# Designing a nanobody against a DUF3368 domain-containing protein

The target is a bacterial DUF3368 domain-containing protein: MIVVADTSPINYLVLIGHIEILPYFYGRVLIPPTVWEELQDANTPEQVRFWIARAPDWLETRVLLQAPDASLDFLDRGEREAIALAEQLGADRMIVDETLARGEAQRRKLSVIGTLGVLRNAARAGLLNLPEALSELQKTSFYVAPELIRSLLEEDTSRLKKA

The starting nanobody, numbered sequentially along its chain: QVKLEESGGGLVQAGGSLRLSCAASERSLRILSMAWFRQAPGAEREFVAVIFWKSGTTYYADSVKGRFTISRDNAKVTVYLQMNNLKREDTAVYFCAVAQLLGNYYNPNSYDYWGQGTQVTVSS

Predicted complex (target, then binder):
Amino acid sequence: MIVVADTSPINYLVLIGHIEILPYFYGRVLIPPTVWEELQDANTPEQVRFWIARAPDWLETRVLLQAPDASLDFLDRGEREAIALAEQLGADRMIVDETLARGEAQRRKLSVIGTLGVLRNAARAGLLNLPEALSELQKTSFYVAPELIRSLLEEDTSRLKKA
Amino acid sequence: QVKLEESGGGLVQAGGSLRLSCAASERSLRILSMAWFRQAPGAEREFVAVIFWKSGTTYYADSVKGRFTISRDNAKVTVYLQMNNLKREDTAVYFCAVAQLLGNYYNPNSYDYWGQGTQVTVSS
């Protein structure tokens, strides 16, 4: 399985203590050099910078063979490079949060998942308590529409009652 | 019922080495991570090291980094702690723990099962 990630999912999964979801489901996760740089940026939370300074072997950087095409110029550099890398590698999954980037990846026939989708799947696999994980996520700068949080929690409650 | 059994503790001179083991009784136990914690007399239980079971990823407390190595044997459902260059400040009861759920790995409350502990005593 070839999986490419953007900065946001890695940043927030580290902040809430759930980054180990990624190797659990995907084994290796690939990032372009710009995403590596963004995780080390001075404005990136100290917890994330500390984690990336000791990056685990399952997180691998891959170079682009060609610059992202100009049709991606409306996206941030990390997002442009992540989409280009996913196409270069024939990725099975792209992990990305930003709405425009997700839409563009989908138009390019890339399979996408965001931070919330990763957490939902981890809860369904019994790896975490979803209410607790979402509570921790809400303490960060990660924005989620309140109705989406409610929907995820209702789904989770319903699943556990049937179990 | 899950039981964790630590072994390998004992008395050792400063600068010496010990290897701790912890075996889980349940073969089918779902393990996200296994960790070592320690508790000195009158102190709170503190994080030492963790290994994530599937990925093999490890993390260490700063006080033990470079001296201690955590490892696992998946087939035996066993975690090990190789402790080198032991110091008097390493004297404590060492506990192994299993987490089945994600959480902050340095927090004892993230762990679902605990061993009874094994004493490590470092003399001068």

All structures here are computer models, and every verdict on binding is a prediction drawn from them rather than a measurement.

## CDR3 and the neighboring loops

What happens when the binder's CDR3 receives p.Gln100Arg + p.Asn104Phe? Predicted binding is improved. The starting design has no reliable placement on the target, but this one does. Phe104 lies against the target's Leu15, Ile16 and Gly17, a plausible seat for a nonpolar ring, while Arg100 only grazes the target's Gly126. Neither swap can take sole credit. Both are carried forward in the parent sequence, the best design so far and the basis for comparison.

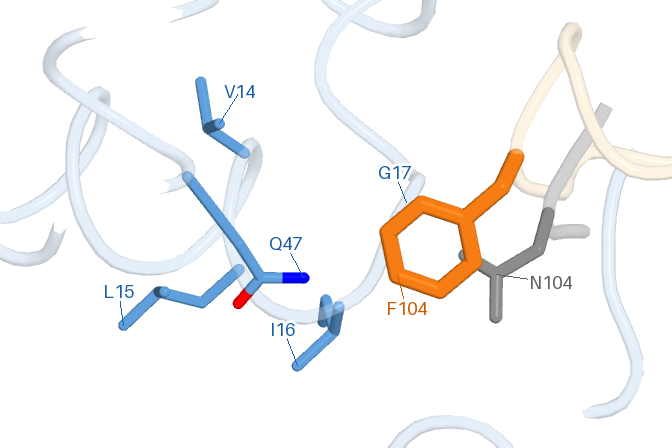
The p.Asn104Phe swap near the target's Leu15, Ile16 and Gly17, with the old side chain gray, the new one orange and target residues blue. The close-ups each come from a single predicted structure, whose polar contacts are dashed; only those that persist from model to model count as bonds in the text.

How does p.Trp53Leu + p.Leu102Phe, in CDR2 and CDR3, compare? It strongly outperforms the parent sequence in silico, and both swaps are kept. Position 53 makes no lasting target contact either way. Phe102 retains leucine's packing against the target's His18, Glu20, Ile21 and Leu127, and its backbone hydrogen bond to Leu127, but trades Leu128 for Tyr24. The larger ring may fill this mostly hydrophobic site better.

Nearby, the binder's Leu32 now meets the target's Tyr24 and Leu127, and its Ser55 hydrogen-bonds to the target's Glu20. Binder Thr57 stops packing on target Trp58, and binder Gly103 loses a backbone hydrogen bond to target Gly17.

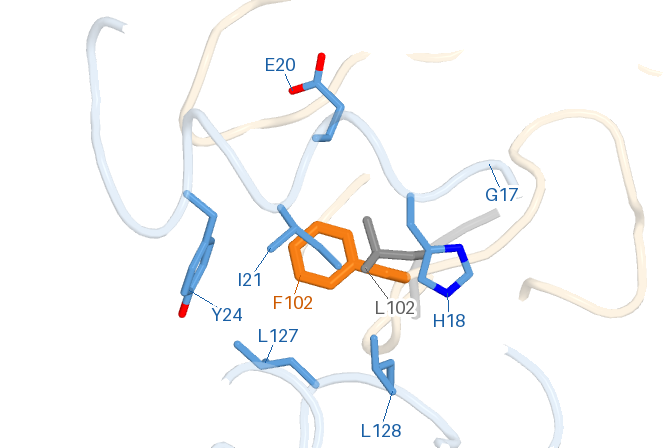
The p.Leu102Phe swap among the target's His18, Glu20, Ile21, Tyr24, Leu127 and Leu128.

What about p.Arg30Lys + p.Gly103Glu, in CDR1 and CDR3? The predicted effect is strongly negative, and the model no longer places the binder reliably. In the parent sequence, Arg30 rests on the target's Leu127, while Gly103 brushes the target's Gly17 and His18. Lysine keeps the charge but has less reach, and glutamate adds bulk and charge where there was no side chain. Either could be responsible.

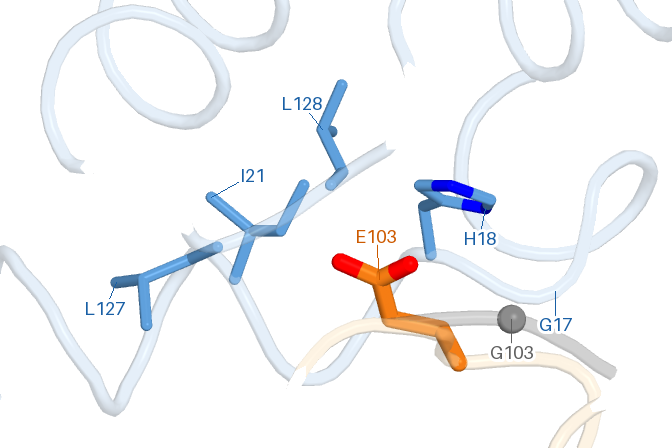
The p.Gly103Glu swap laid onto the parent's pose, near the target's Gly17, His18 and Ile21.

Where does p.Arg30Tyr + p.Phe102Leu lead? It is expected to reduce affinity sharply. Tyr30 still lies on the target's Leu127, as arginine did. Leu102 exchanges the target's Tyr24 for Leu128, and binder Thr57 regains packing on target Trp58. Meanwhile, the binder's Leu32 loses Tyr24 and Leu127, and its Ser55 loses the bond to Glu20. This largely undoes the rearrangement that arrived with Phe102, suggesting that the ring helps seat the neighboring loops, though Tyr30 may share the blame.

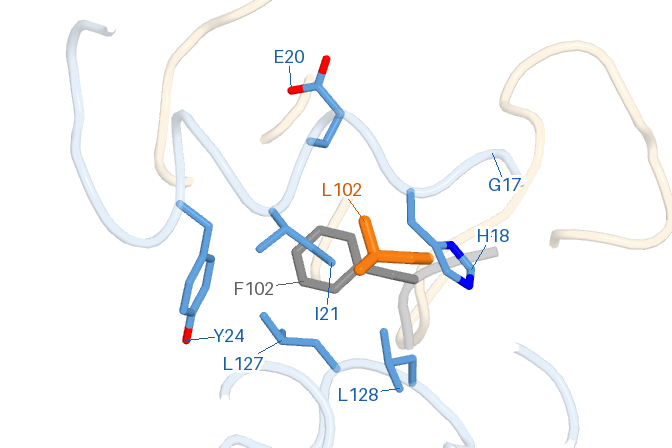
The p.Phe102Leu swap beside the target's Ile21, Tyr24, Leu127 and Leu128.

## CDR1 and CDR2 around the target's Glu20 and Tyr24

What follows from p.Arg30Leu + p.Phe52Asn? This design underperforms badly in silico and has no dependable bound arrangement. Before the swaps, Arg30 lies against the target's Leu127, and CDR2's Phe52 against the target's Glu20. Leucine would seem a reasonable partner for Leu127, but it lacks arginine's length and hydrogen-bonding tip. Asparagine lacks the broad face with which phenylalanine can cover a glutamate's carbon chain. The two losses cannot be separated.

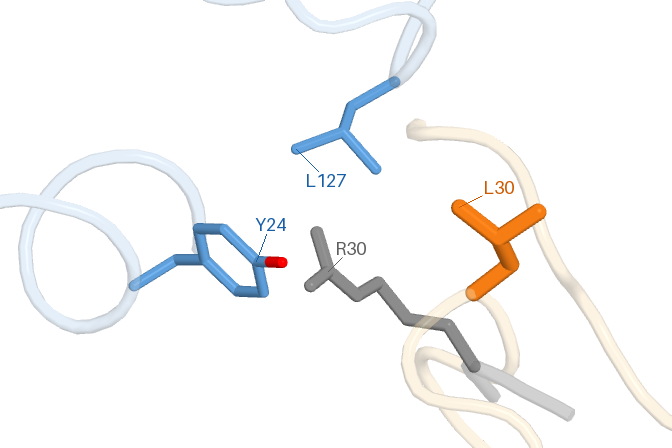
The p.Arg30Leu swap laid onto the parent's pose, with the target's Tyr24 and Leu127.

Suppose both replacements are hydrophobic, as in p.Leu32Phe + p.Phe52Leu? Predicted binding is greatly reduced, with no trustworthy model of the complex. The parent's Leu32 touches the target's Tyr24 and Leu127, where a ring might be too bulky, and Leu52 may cover the target's Glu20 less well than phenylalanine. Shape, then, seems to matter as well as hydrophobicity.

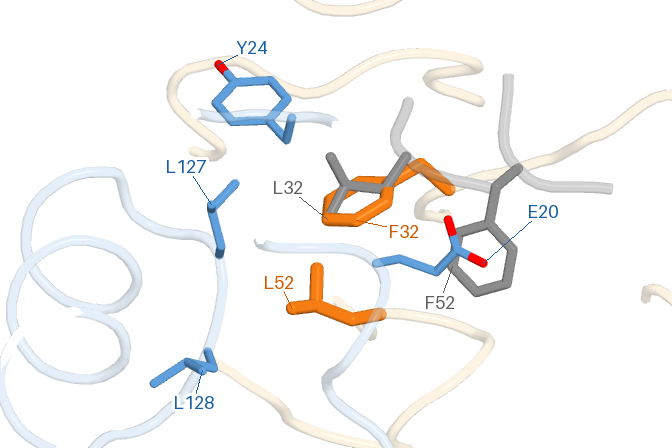
The p.Leu32Phe + p.Phe52Leu swaps near the target's Glu20, Tyr24 and Leu127.

How does the interface respond to p.Thr57Ile + p.Gly103Ser? Affinity is expected to fall steeply. Thr57, in CDR2, packs against the target's Glu20 and hydrogen-bonds to both Glu20 and Trp58. Isoleucine has no hydroxyl and simply leans on the target's Pro23 and Trp58. The binder's Ser55 also loses its Glu20 bond and Pro23 contact, and its Leu32 leaves the target's Leu127. Ser103 skims the target's Gly17 and His18 much as glycine does. The broken polar network is therefore the likelier cause, although an effect of serine on the loop remains possible.

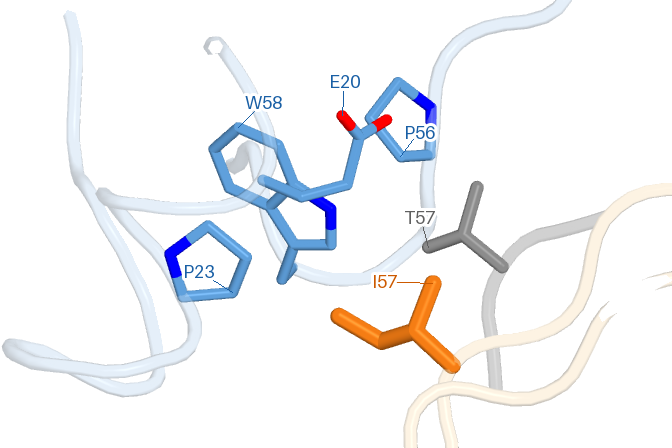
The p.Thr57Ile swap beside the target's Glu20, Pro23 and Trp58.

## CDR3 along the target's Gly17 and Leu127 loops

What does p.Leu101Gly do on its own? The predicted effect is negative. The binder's Leu101 nestles against the target's Leu127 and Leu128, whereas glycine scarcely reaches Leu127. This single swap points to useful hydrophobic packing between the leucines, though glycine may also loosen CDR3.

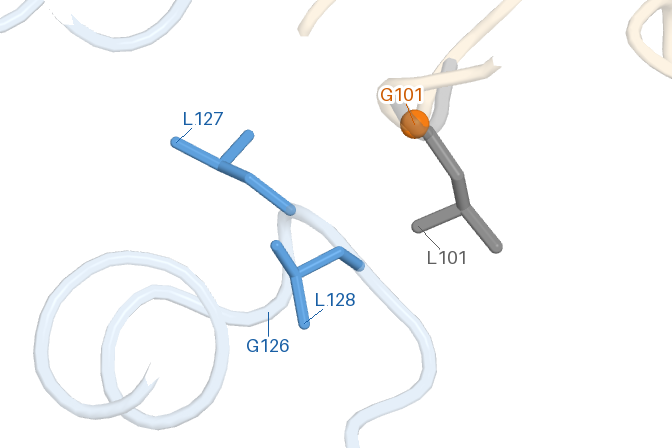
The p.Leu101Gly swap facing the target's Gly126, Leu127 and Leu128.

And a ring there, in p.Phe52His + p.Leu101Phe? The design falls far behind the parent sequence in silico, and its placement becomes uncertain. Phenylalanine may be too large for the spot leucine occupies against the target's Leu127 and Leu128. However, histidine also puts a smaller, more polar ring where Phe52 covered the target's Glu20, so this does not establish a size limit at 101.

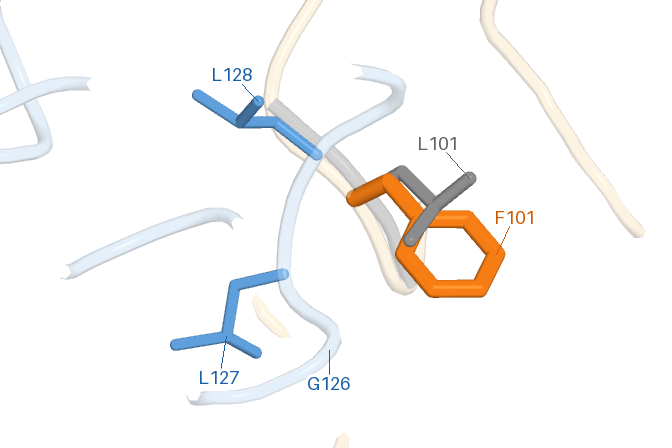
The p.Leu101Phe swap laid onto the parent's pose, by the target's Gly126, Leu127 and Leu128.

What comes of p.Phe102Leu + p.Gly103His? Predicted binding is reduced. Leu102 again gives up the target's Tyr24 for Leu128, and binder Thr57 packs on target Trp58. The binder's Leu32, Ser55 and Leu101 lose their links to the target's Leu127, Glu20 and Leu128, respectively. His103 forms a backbone hydrogen bond with the target's Gly17, but the parent sequence had that bond with glycine back when it carried Leu102. The bond may thus reflect how the loop sits rather than anything particular to histidine.

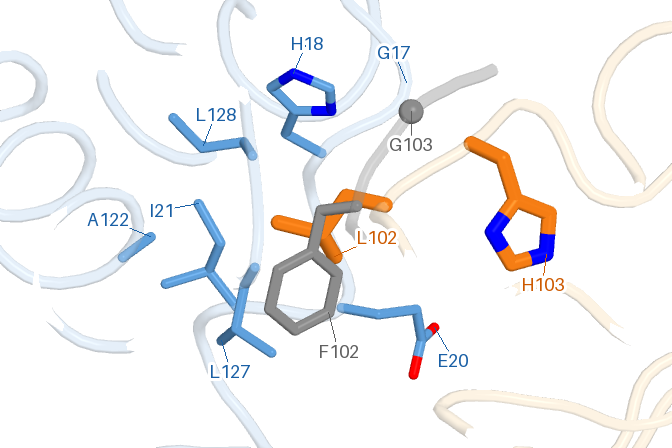
The p.Phe102Leu + p.Gly103His swaps near the target's Gly17, His18, Ile21, Leu127 and Leu128.

What is the effect of p.Phe104Ser alone? Predicted binding is essentially unchanged, and the parent sequence keeps Phe104. The ring's packing on the target's Leu15, Ile16, Gly17 and Glu136 gives way to a hydrogen bond from serine to the Ile16 backbone. The binder's Tyr106 gains another to the target's Leu15 backbone, while its Leu101 loses the target's Leu128. Polar bonds apparently make up for the lost packing, so this position need not be aromatic.

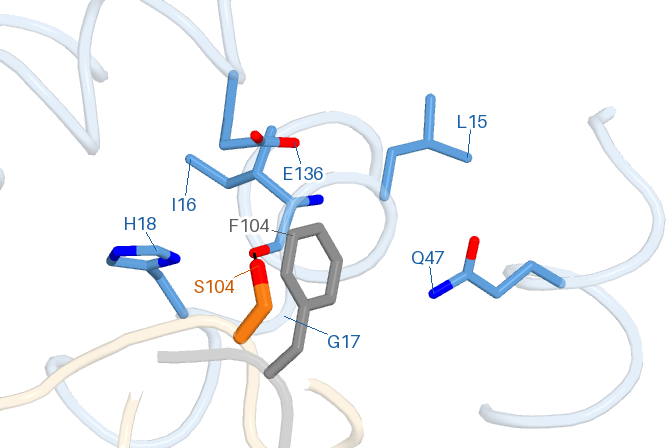
The p.Phe104Ser swap beside the target's Leu15, Ile16, Gly17 and Glu136.

## The far end of CDR3

What does p.Ser110Lys change? It is expected to enhance affinity, and it joins the parent sequence. Ser110 has no persistent contact with the target, whereas the long, positively charged lysine reaches the target's Glu132 and forms a salt bridge. With no other swap present, the gain belongs to Lys110, most likely through that charge pairing.

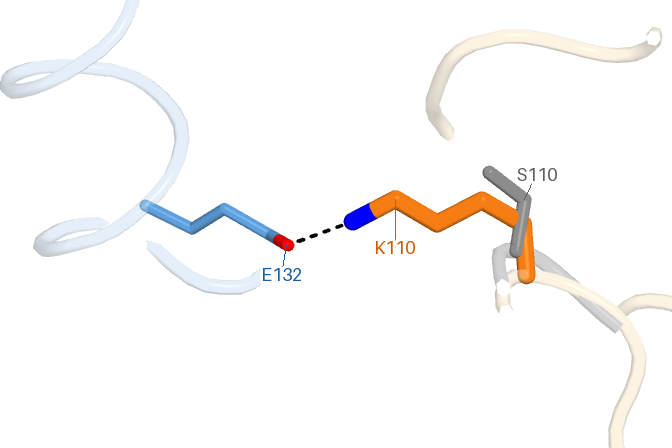
The p.Ser110Lys swap and the target's Glu132.

## CDR2 and CDR3 around the target's Glu20 and Leu127

With Lys110 in place, how does p.Phe52Leu + p.Arg100His fare? The predicted effect is heavily negative, and no convincing complex emerges. The parent's Arg100 has only a glancing contact with the target's Leu127, while Phe52 packs on the target's Glu20. Every design that replaces Phe52, whether with asparagine, leucine or histidine, has lost its reliable placement. That implicates the phenylalanine, with the caveat that each carries a second swap.

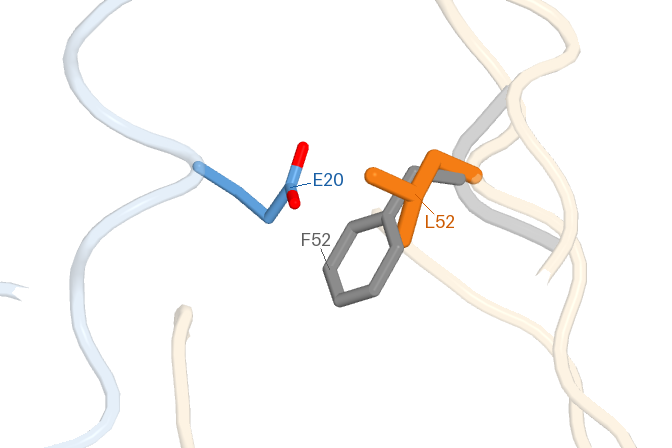
The p.Phe52Leu swap next to the target's Glu20.

What about p.Phe102Tyr + p.Gly103Asn? This design markedly underperforms in silico and cannot be positioned with confidence. Tyrosine adds a hydroxyl to a ring surrounded by the target's His18, Glu20, Ile21, Tyr24 and Leu127, where it might lack room or a bonding partner. Asparagine could also constrain the loop where Gly103 passes the target's Gly17 and His18. Both explanations remain conjecture.

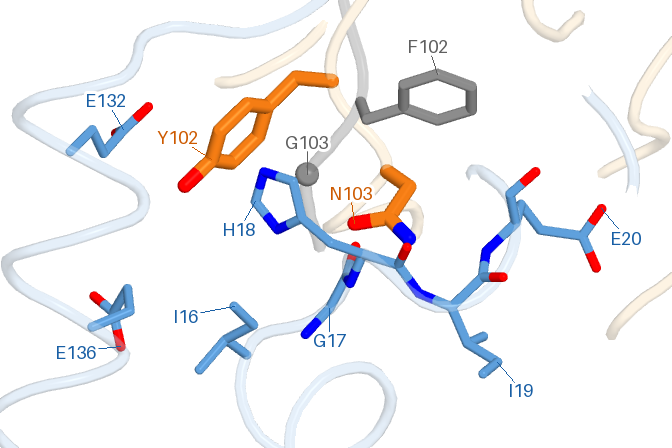
The p.Phe102Tyr + p.Gly103Asn swaps laid onto the parent's pose, near the target's Gly17, His18 and Glu20.

How does p.Ala99Ser + p.Phe102Leu turn out? Predicted binding is much reduced. Neither alanine nor serine at 99 holds a steady target contact. This time Leu102 keeps the target's Tyr24, along with Glu20, Ile21 and Leu127, but loses His18, and the binder's Arg30 leaves Leu127. These modest changes do not fully explain so large a drop. They do show that reaching Tyr24 is not enough by itself.

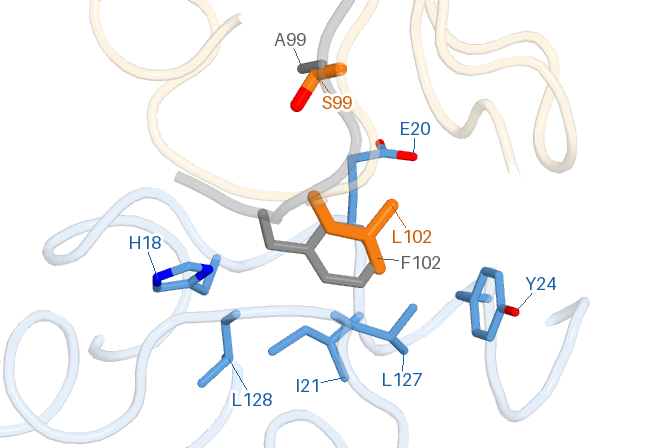
The p.Ala99Ser + p.Phe102Leu swaps, with the target's His18, Glu20, Ile21, Tyr24 and Leu127.

## What this target asks of a binder

The best design overall carries p.Trp53Leu + p.Gln100Arg + p.Leu102Phe + p.Asn104Phe + p.Ser110Lys. It has a confidently modeled interface and far outperforms the start in silico.

Its sequence is: QVKLEESGGGLVQAGGSLRLSCAASERSLRILSMAWFRQAPGAEREFVAVIFLKSGTTYYADSVKGRFTISRDNAKVTVYLQMNNLKREDTAVYFCAVARLFGFYYNPNKYDYWGQGTQVTVSS

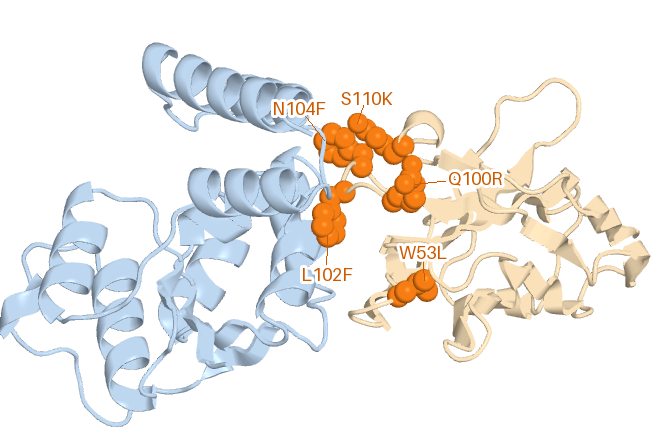
The whole final complex, with the target pale blue, the binder pale orange and side chains that differ from the start as orange spheres.

The predictions favor a well-fitted hydrophobic center. The binder's Phe102 sits among the target's His18, Glu20, Ile21, Tyr24 and Leu127, with a backbone hydrogen bond to Leu127. Beside it, binder Leu101 covers Leu127 and Leu128, and binder Leu32 covers Tyr24 and Leu127. The binder's Arg30 also rests on Leu127 and hydrogen-bonds to the target's Ala125 backbone.

Around the target's Glu20, the models favor phenylalanine at binder position 52 and hydroxyl-bearing neighbors. Ser55 and Tyr59 hydrogen-bond to that glutamate, while Thr57 packs against it and bonds to the target's Trp58. A positive side chain at 110 suits the target's Glu132, and position 104 accepts either phenylalanine's packing or serine's hydrogen bonding.

The clearest predicted penalty to avoid is stripping the side chain from 101. The predictions also disfavor replacing Phe52, Phe102, Arg30, Leu32, Thr57 or Gly103, but those swaps were tried only in pairs, so the cost of each remains uncertain.